Scientist: The target is an HTH hxlR-type domain-containing protein from Pseudomonadota, and the chain may be one domain of it: MKDDLAAHCPIARSLLCVGDSWSILILRDAFLGLTRFDQFRKSLGIAPTMLTSRLATLTEEGLLEKRRYMERPPRDEYVLTPAGQDFLPVLIMLNAWGTKHRAGGDLTRYVDTETGKSIVPIAVDLETGARIGTRPIRTIDGKSGVAFAPPRADVLS
The starting binder is a nanobody, numbered straight along the chain: QVQLQESGGGLVQAGGSLRLSCAASGRTLSDLSVGWFRQAPGKEREFVAAVGSSRGSTYYADSVKGRFTISRDNAKNTVFLQMNSLKPEDTAVYYCAGGYGIILQIPPEYFSYWGKGTQVTVSS

Here is the predicted structure of the unmutated complex.
Amino acid sequence: MKDDLAAHCPIARSLLCVGDSWSILILRDAFLGLTRFDQFRKSLGIAPTMLTSRLATLTEEGLLEKRRYMERPPRDEYVLTPAGQDFLPVLIMLNAWGTKHRAGGDLTRYVDTETGKSIVPIAVDLETGARIGTRPIRTIDGKSGVAFAPPRADVLS
Amino acid sequence: QVQLQESGGGLVQAGGSLRLSCAASGRTLSDLSVGWFRQAPGKEREFVAAVGSSRGSTYYADSVKGRFTISRDNAKNTVFLQMNSLKPEDTAVYYCAGGYGIILQIPPEYFSYWGKGTQVTVSS
């Protein structure tokens, strides 16, 4: 179970990239235009060794791209890839959930620049147009199929 | 390595118009958010207008809404600031700035590349 957690679970695979305390916050700051180590460190108050580790992981997983912006001295910046940019709706939904269920104080708002109004995100199913949660949902196990049986003895022991 | 170059500044009478241009070398502007900032003598650099990358929305400081229009021409790798109904208070050095932000930010620290500026002077 633990050793193949990500084998058939896209949520588990995503958490390998963003499932720590800092990675989504680094992506948030990258969406705002921060690209340099010192900018992330100052914004987040994150320990330098932790920031180094998280930037490396986000780069290895293809959510950030390391680019040289100055040759002398050599200096690098971290820029969102297309895969990293696709995280924006997830970030906005996470903020909306937090605003609703972790309320208190003056909270950050995301605003549509043309209307001037706070964004109120909803998730819909493309096929039905229905808001997620209003129609029945079931799962289909990604590892089901052929007669190849998984090991069961160590689970029952 | 990336260089931004402003042009189109100059002297104009109050009520007149100017069009500023921002061109880039070494990088395609369509991948960047582009902002215009201005700084009058003795004042802090202030936000004027911005346009997001390739399909991004525009945003304007309250002091210029309705008078200034920012636009992007990706074919020419250029961003423009059309300034109409100019006032003496608009007198400043205008800077073009480029950044990687997807969510638009106003403070200058969210922009990675800066031009050298172009002077706009509005006489009364």

Scientist: Where does the nanobody sit?

Colleague: Mostly on its CDR3. Binder I102 and I103 pair backbone to backbone with target F31, and I103 also packs against the target's L32, L88 and Y110. Binder Q105 and Y110 cover target L32. Nearby is a more polar patch, where binder Y100 and Y113 both hydrogen-bond to target E77. At the edges, binder Y59 in CDR2 packs on target T113, and binder R27 in CDR1 lies near target R67, a like charge. All of this, structures and binding effects alike, is computed; nothing here has been measured.

Scientist: The first step is D31E+S54N+I102L+S112N. D31 (CDR1) and S54 (CDR2) have no steady target contact, I102 pairs with and packs on F31, and S112 (CDR3) only grazes G33, T35, R36 and E77. Would you expect this to loosen the binder's hold on the target?

Colleague: No, it is predicted to tighten it, so all four substitutions enter the baseline. E31 now forms a salt bridge with target R67. N112 hydrogen-bonds to T35 and Q39, packs on R36 and bonds to it through its backbone. L102 keeps F31 and adds Q85, and binder Q1 gains Y69, while Y100 loses E77. The new polar and charged contacts probably help, though the four changes can't be separated.

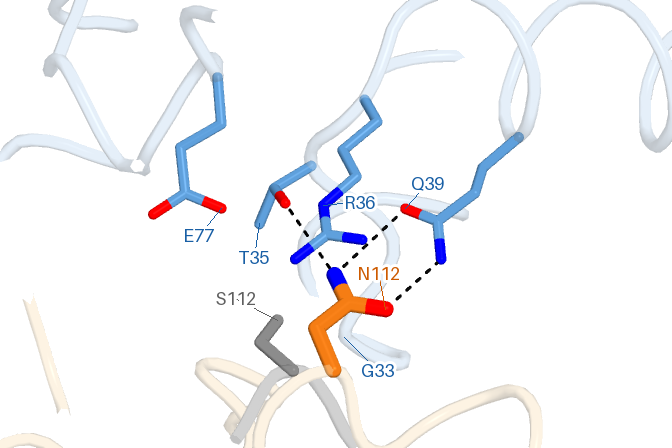
Close-up of S112N, with the old side chain gray, the new one orange and target residues G33, T35, R36, Q39 and E77 blue. The close-ups each come from a single predicted structure, whose polar contacts are dashed; the text counts only contacts that most of the models share.

Scientist: Next is G52Q+L104I+E109K. G52 (CDR2) touches nothing steadily, L104 (CDR3) brushes T113, and E109 (CDR3) brushes L34 and Q39. Does this strengthen, weaken or preserve binding?

Colleague: It weakens it, by this estimate, and the baseline stays. Q52 finds no partner, I104 still brushes T113, and K109 keeps only a light touch on Q39. Q1 also loses its packing on Y69. That may contribute, but contacts this faint don't settle the cause.

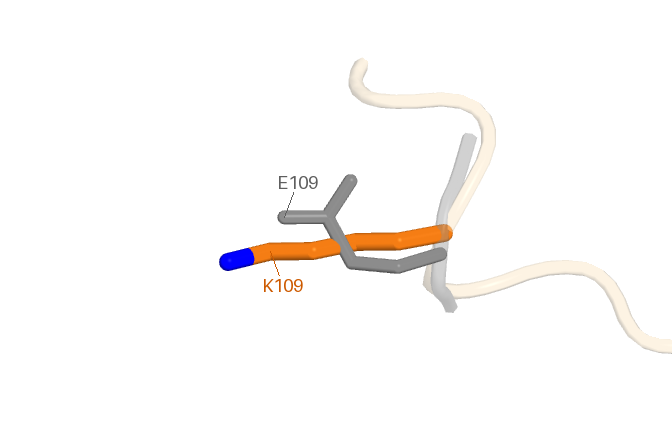
Close-up of E109K, with no target residue near enough to be drawn.

Scientist: The following step keeps two of those: G52Q+L104I+P107E. P107, in CDR3, has no steady contact. Is this variant an improvement over the baseline?

Colleague: No, it's predicted to be about on par, so the baseline is unchanged. E107 touches nothing steadily, and Q1 loses Y69 here too. That loss therefore seems tolerable, at least in this company. The two sets differ only in E109K versus P107E, so the earlier drop may involve K109, but that is a hint rather than proof.

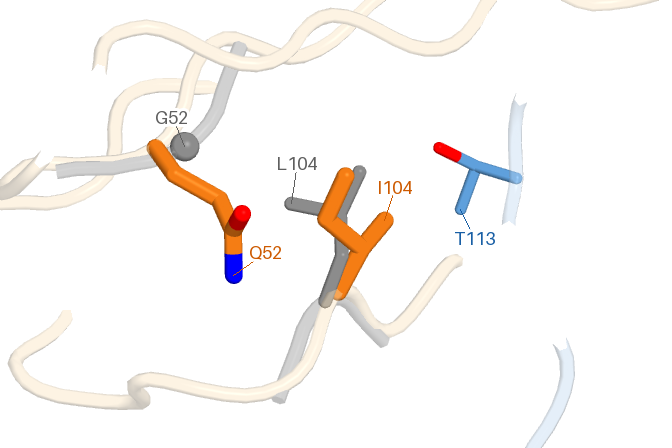
Close-up of L104I and G52Q, with target residue T113.

Scientist: Now Y100T+N112P+Y113E, all in CDR3. In the baseline, Y100 packs on T35 and V79 and hydrogen-bonds to R67; N112 holds T35, R36 and Q39; Y113 hydrogen-bonds to E77. Would you expect this to loosen the hold?

Colleague: Yes, by a wide margin in the prediction, and the baseline stays. The model no longer places the complex with confidence, so there are no new contacts to read. One plausible factor is E113, which would put a negative charge where Y113 had met the target's negative E77. Three contact residues changed together, so the blame is shared.

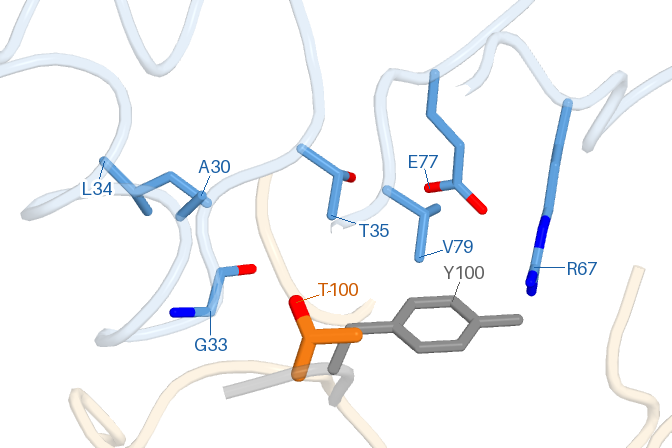
Close-up of Y100T, laid onto the earlier design's pose, with target residues including T35, R67, E77 and V79.

Scientist: Then I103F+L104I+Y113H. I103 pairs with F31 and packs on F31, L32, L88 and Y110; L104 brushes T113; Y113 bonds to E77. What is your best estimate: stronger, weaker or preserved?

Colleague: Much weaker, by this estimate, so it isn't carried forward. Again the predicted placement is unreliable. L104I was already part of a set that held level, which makes it a less likely culprit. Phenylalanine is bulkier than isoleucine and may not fit a spot so closely surrounded, but H113 could matter as well.

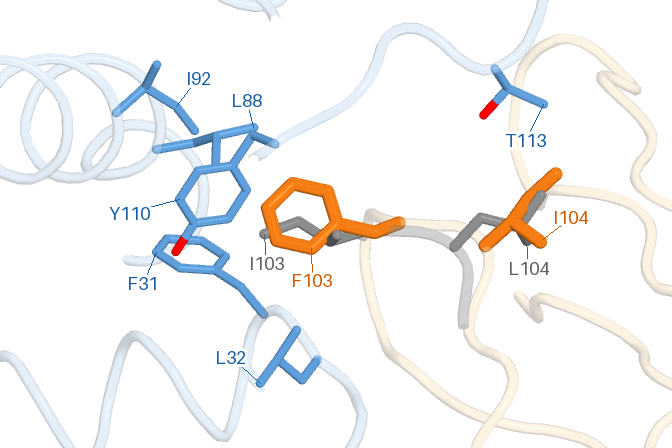
Close-up of I103F and L104I, with target residues including F31, L32, L88, Y110 and T113.

Scientist: The next step is G52E+S53R+L102I. G52 and S53, both in CDR2, lack steady contacts, while L102 pairs with F31 and packs on F31 and Q85. Is it an improvement over the baseline?

Colleague: Yes, a predicted improvement, and it becomes the baseline. E52 hydrogen-bonds to target T113, R53 just reaches Q85, and S57 picks up a hydrogen bond and packing at E114. I102 makes the same contacts L102 did. The likely gain is polar contact from CDR2, which had offered little there, though no single substitution is isolated.

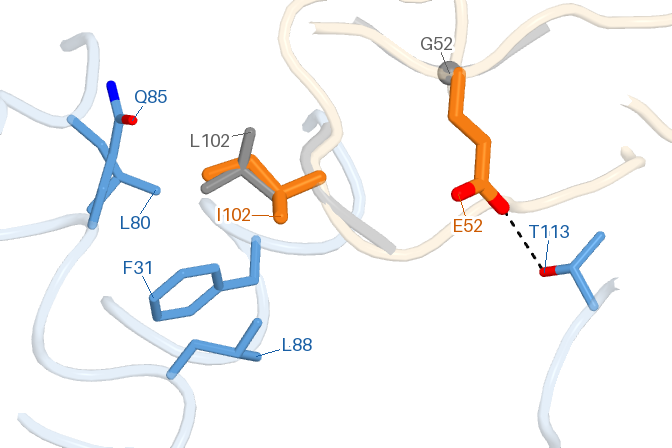
Close-up of L102I and G52E, with target residues including F31, Q85, L88 and T113.

Scientist: Back in CDR3, Y100E+G101R+N112D. Y100 packs on T35 and V79 and bonds to R67, G101 lies lightly against A30, F31, L32 and G33, and N112 holds T35, R36 and Q39. Would this loosen the hold?

Colleague: Yes, it is predicted to loosen it severely, and the baseline stands. No dependable pose comes out. E100 gives up an aromatic ring and brings negative charge into the neighborhood of target E77, which may hurt, but R101 and D112 are equally open to suspicion.

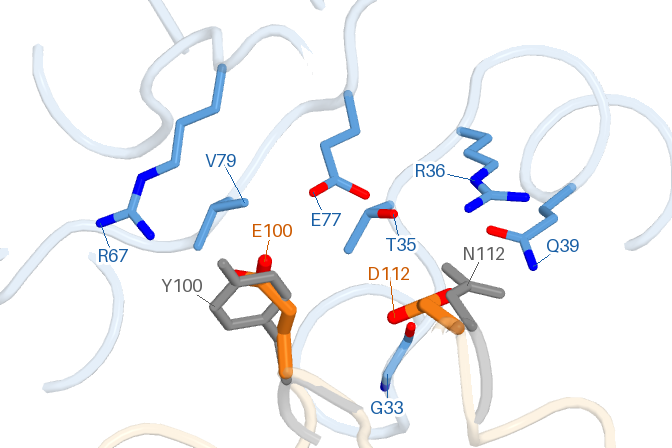
Close-up of Y100E and N112D, laid onto the earlier design's pose, with target residues including T35, R36, Q39, R67 and E77.

Scientist: Next, R27W+Y59K+G101Y+I103W. R27 sits near the like-charged R67, Y59 packs on T113, G101 lies lightly along A30 to G33, and I103 fills the space among F31, L32, L88 and Y110. Does binding get stronger, weaker or stay put?

Colleague: Far weaker, by this estimate; the baseline is kept. The model can't settle on a binding pose. Two of the substitutions put large aromatic rings at closely packed CDR3 positions, so crowding is a reasonable suspicion. This set can't say which one matters most.

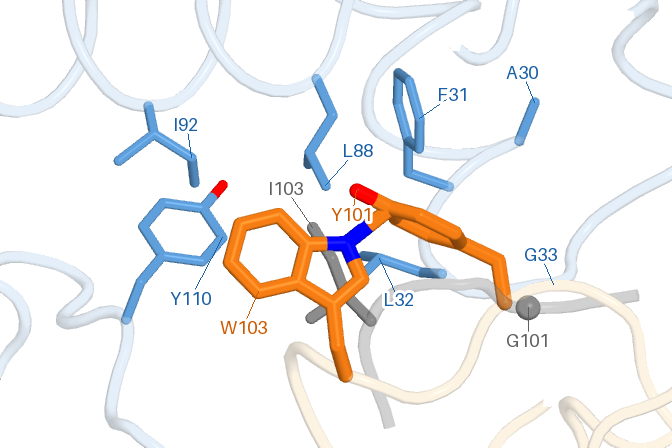
Close-up of I103W and G101Y, laid onto the earlier design's pose, with target residues including F31, L32, G33, L88 and Y110.

Scientist: What about I103Y+Q105R+Y113H? I103 has the same contacts as before, Q105 packs on L32, and Y113 bonds to E77. Is this variant better than the baseline?

Colleague: No, it's a large predicted step backward, and nothing is carried over. Confidence in the pose is lost once more. Y103 is both bigger and more polar than isoleucine among mostly greasy neighbors, a likely handicap. R105 and H113 changed too, so that remains a partial explanation.

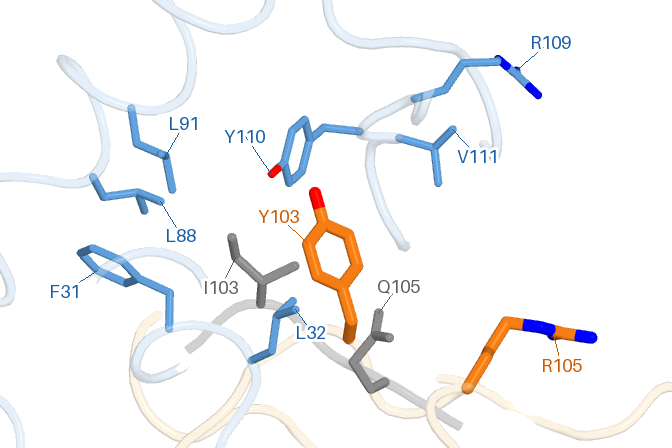
Close-up of I103Y and Q105R, laid onto the earlier design's pose, with target residues including F31, L32, L88 and Y110.

Scientist: Now E31W+Y100R+I103M. E31 has its salt bridge with R67, Y100 packs on T35 and V79 and bonds to R67, and I103 is as before. Would you expect a looser hold?

Colleague: Yes, much looser in the prediction, so the baseline doesn't move. This time the pose survives. M103 keeps every contact isoleucine had, and R100 still packs on T35 and V79 and gains a salt bridge with E77. But W31 drops the salt bridge with R67, and R100 now brings a like charge close to that arginine. Trading attraction for repulsion at R67 is the likeliest cost.

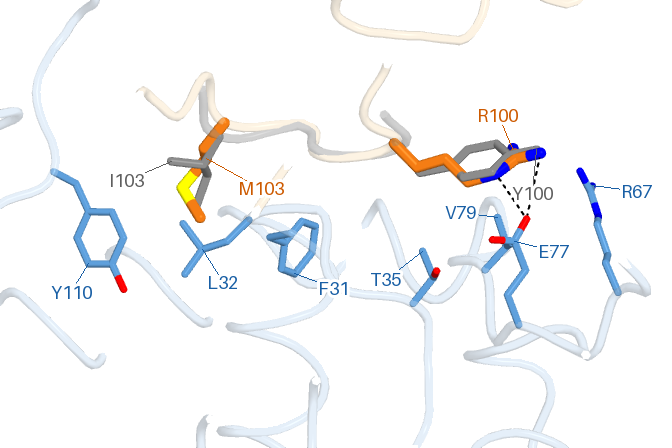
Close-up of I103M and Y100R, with target residues including F31, L32, R67, E77 and Y110.

Scientist: Then T58L+I102F+E109I. T58 (CDR2) brushes T113, I102 pairs with F31 and packs on F31 and Q85, and E109 brushes L34 and Q39. Stronger, weaker or preserved?

Colleague: Far weaker, by this estimate, and the baseline remains. Yet the modelled contacts look almost intact: F102 keeps its partners and adds L80, while L58 and I109 touch what their predecessors touched. Y100 swaps its hydrogen bond from R67 to E77. Nothing in that list accounts for so large a drop.

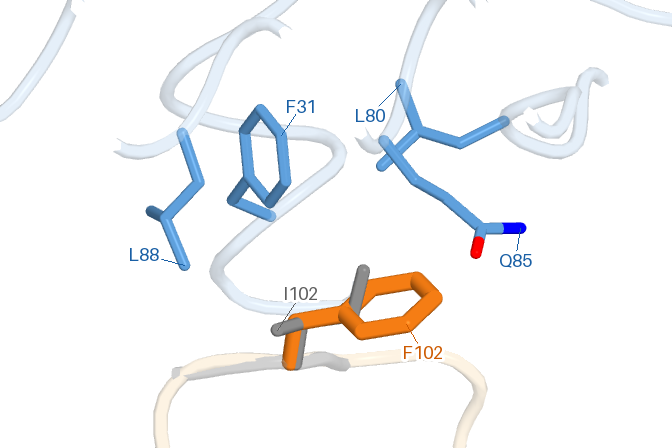
Close-up of I102F, with target residues F31, L80, Q85 and L88.

Scientist: Next, R27K+G101S+Y110F+N112L. R27 is near R67, G101 lies lightly along A30 to G33, the binder's Y110 packs on L32 and L34, and N112 holds T35, R36 and Q39. Is it an improvement?

Colleague: No, the prediction is a big step backward, and the baseline holds. There is no trustworthy pose. L112 can't make the side-chain hydrogen bonds that asparagine made to T35 and Q39, which probably counts against it. The other three changes can't be cleared.

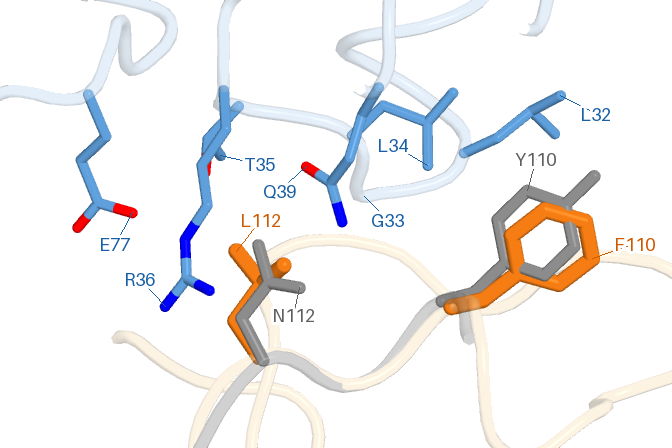
Close-up of N112L and Y110F, laid onto the earlier design's pose, with target residues including L32, L34, T35, R36 and Q39.

Scientist: The next step is S33T+R55T+E109K. S33 (CDR1) and R55 (CDR2) have no steady contact, and E109 brushes L34 and Q39. Would this loosen the hold?

Colleague: No, it is predicted to tighten it, and the set becomes the baseline. T33 and T55 still touch nothing steadily, and K109 brushes the same two residues. The contacts don't explain the gain. K109 also appeared in an earlier set that lost ground, so its effect may depend on its companions.

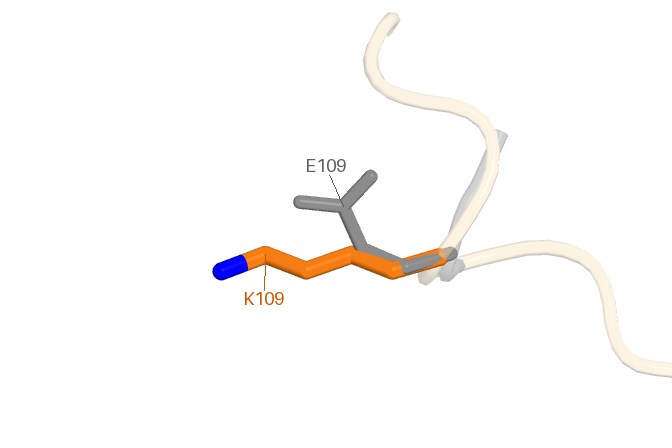
Close-up of E109K in this set, with no target residue near enough to be drawn.

Scientist: Then R27Y+Y59F+Y113W. R27 faces the like charge of R67, Y59 packs on T113, and Y113 bonds to E77. What's the best estimate?

Colleague: It weakens binding, by this estimate, so the baseline stays. Y27 gains a hydrogen bond to R67, and F59 still packs on T113. W113 moves to packing on Y69 and gives up E77, which Y100 and N112 now bond instead. In turn, Y100 lets go of R67, and N112 loses Q39 and its packing on R36. That reshuffled polar network is the probable cost.

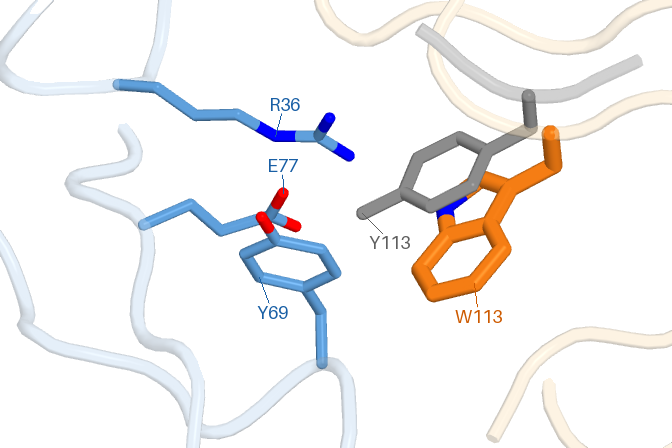
Close-up of Y113W, with target residues R36, Y69 and E77.

Scientist: A single substitution now: T28P, in CDR1, where T28 has no steady contact. Is it better than the baseline?

Colleague: Yes, a predicted improvement, and P28 joins the baseline. With only one change, the credit is its own. P28 touches nothing steadily either, so contacts don't explain it. Proline's rigidity might steady the loop, but that is a guess.

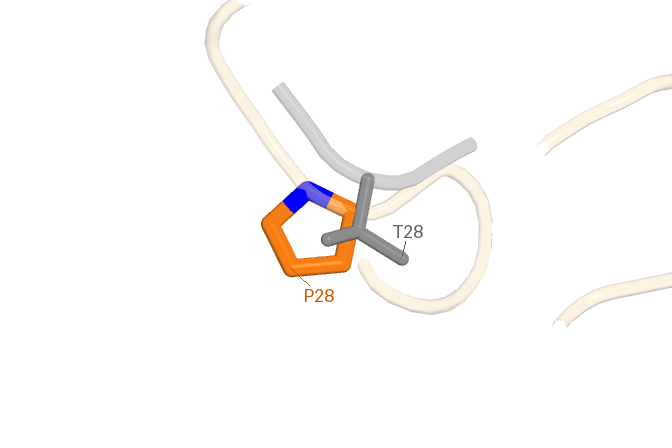
Close-up of T28P, with no target residue near enough to be drawn.

Scientist: And G101Y alone? G101 lies lightly against A30, F31, L32 and G33. Does it loosen the hold?

Colleague: Yes, drastically, in the prediction, and the baseline is kept. The pose is no longer confident. Here the substitution stands by itself, so the penalty belongs to it. Glycine has no side chain, and a tyrosine ring probably has no room so close to the target.

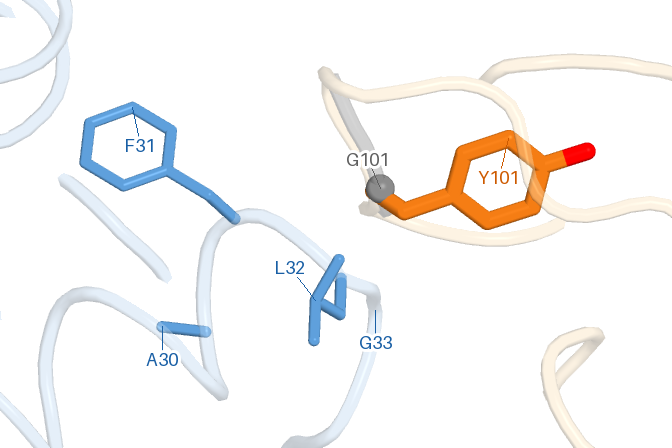
Close-up of G101Y, with target residues A30, F31, L32 and G33.

Scientist: So which design is best overall?

Colleague: The one that took in T28P. It is predicted to bind far better than the start, with a confident modelled interface. Position 102 is back to its original isoleucine.
Its sequence: QVQLQESGGGLVQAGGSLRLSCAASGRPLSELTVGWFRQAPGKEREFVAAVERNTGSTYYADSVKGRFTISRDNAKNTVFLQMNSLKPEDTAVYYCAGGYGIILQIPPKYFNYWGKGTQVTVSS

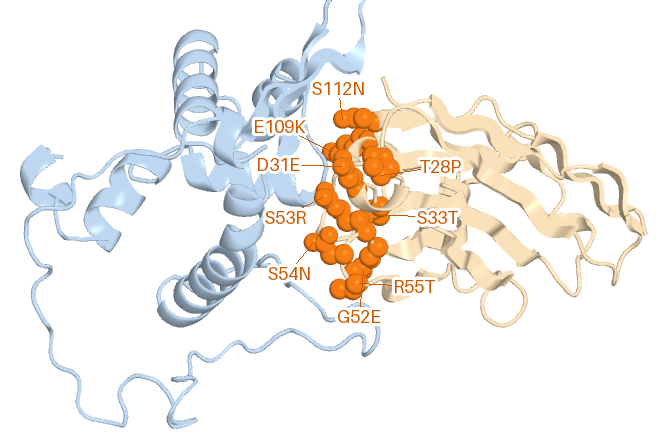
The whole final complex, with the target pale blue, the binder pale orange and the side chains that differ from the start as orange spheres.

Scientist: What does this target want from a binder, then?

Colleague: The predictions favor a compact, greasy center in CDR3. Position 103 wants isoleucine against F31, L32, L88 and Y110: every set with phenylalanine, tyrosine, tryptophan or methionine there fell far behind, though always with other changes. Position 102 takes isoleucine or leucine, while phenylalanine sat in a losing set. Position 101 should stay glycine, the clearest warning here, since tyrosine fails there on its own.

Around that center, the predictions favor polar and charged partners. Glutamate at 31 suits R67, asparagine at 112 suits T35, R36 and Q39, and glutamate at 52 suits T113. Tyrosine is the safest choice at 100, beside T35, V79 and R67, and at 113, where it reaches E77; each replacement tried at either position came in a losing set. Avoid adding positive charge near R67 or negative charge near E77.

Some gains lie outside the contacts. Proline at 28 helps by itself for reasons the model doesn't show, and lysine at 109 remains ambiguous, having appeared in both a better and a worse set.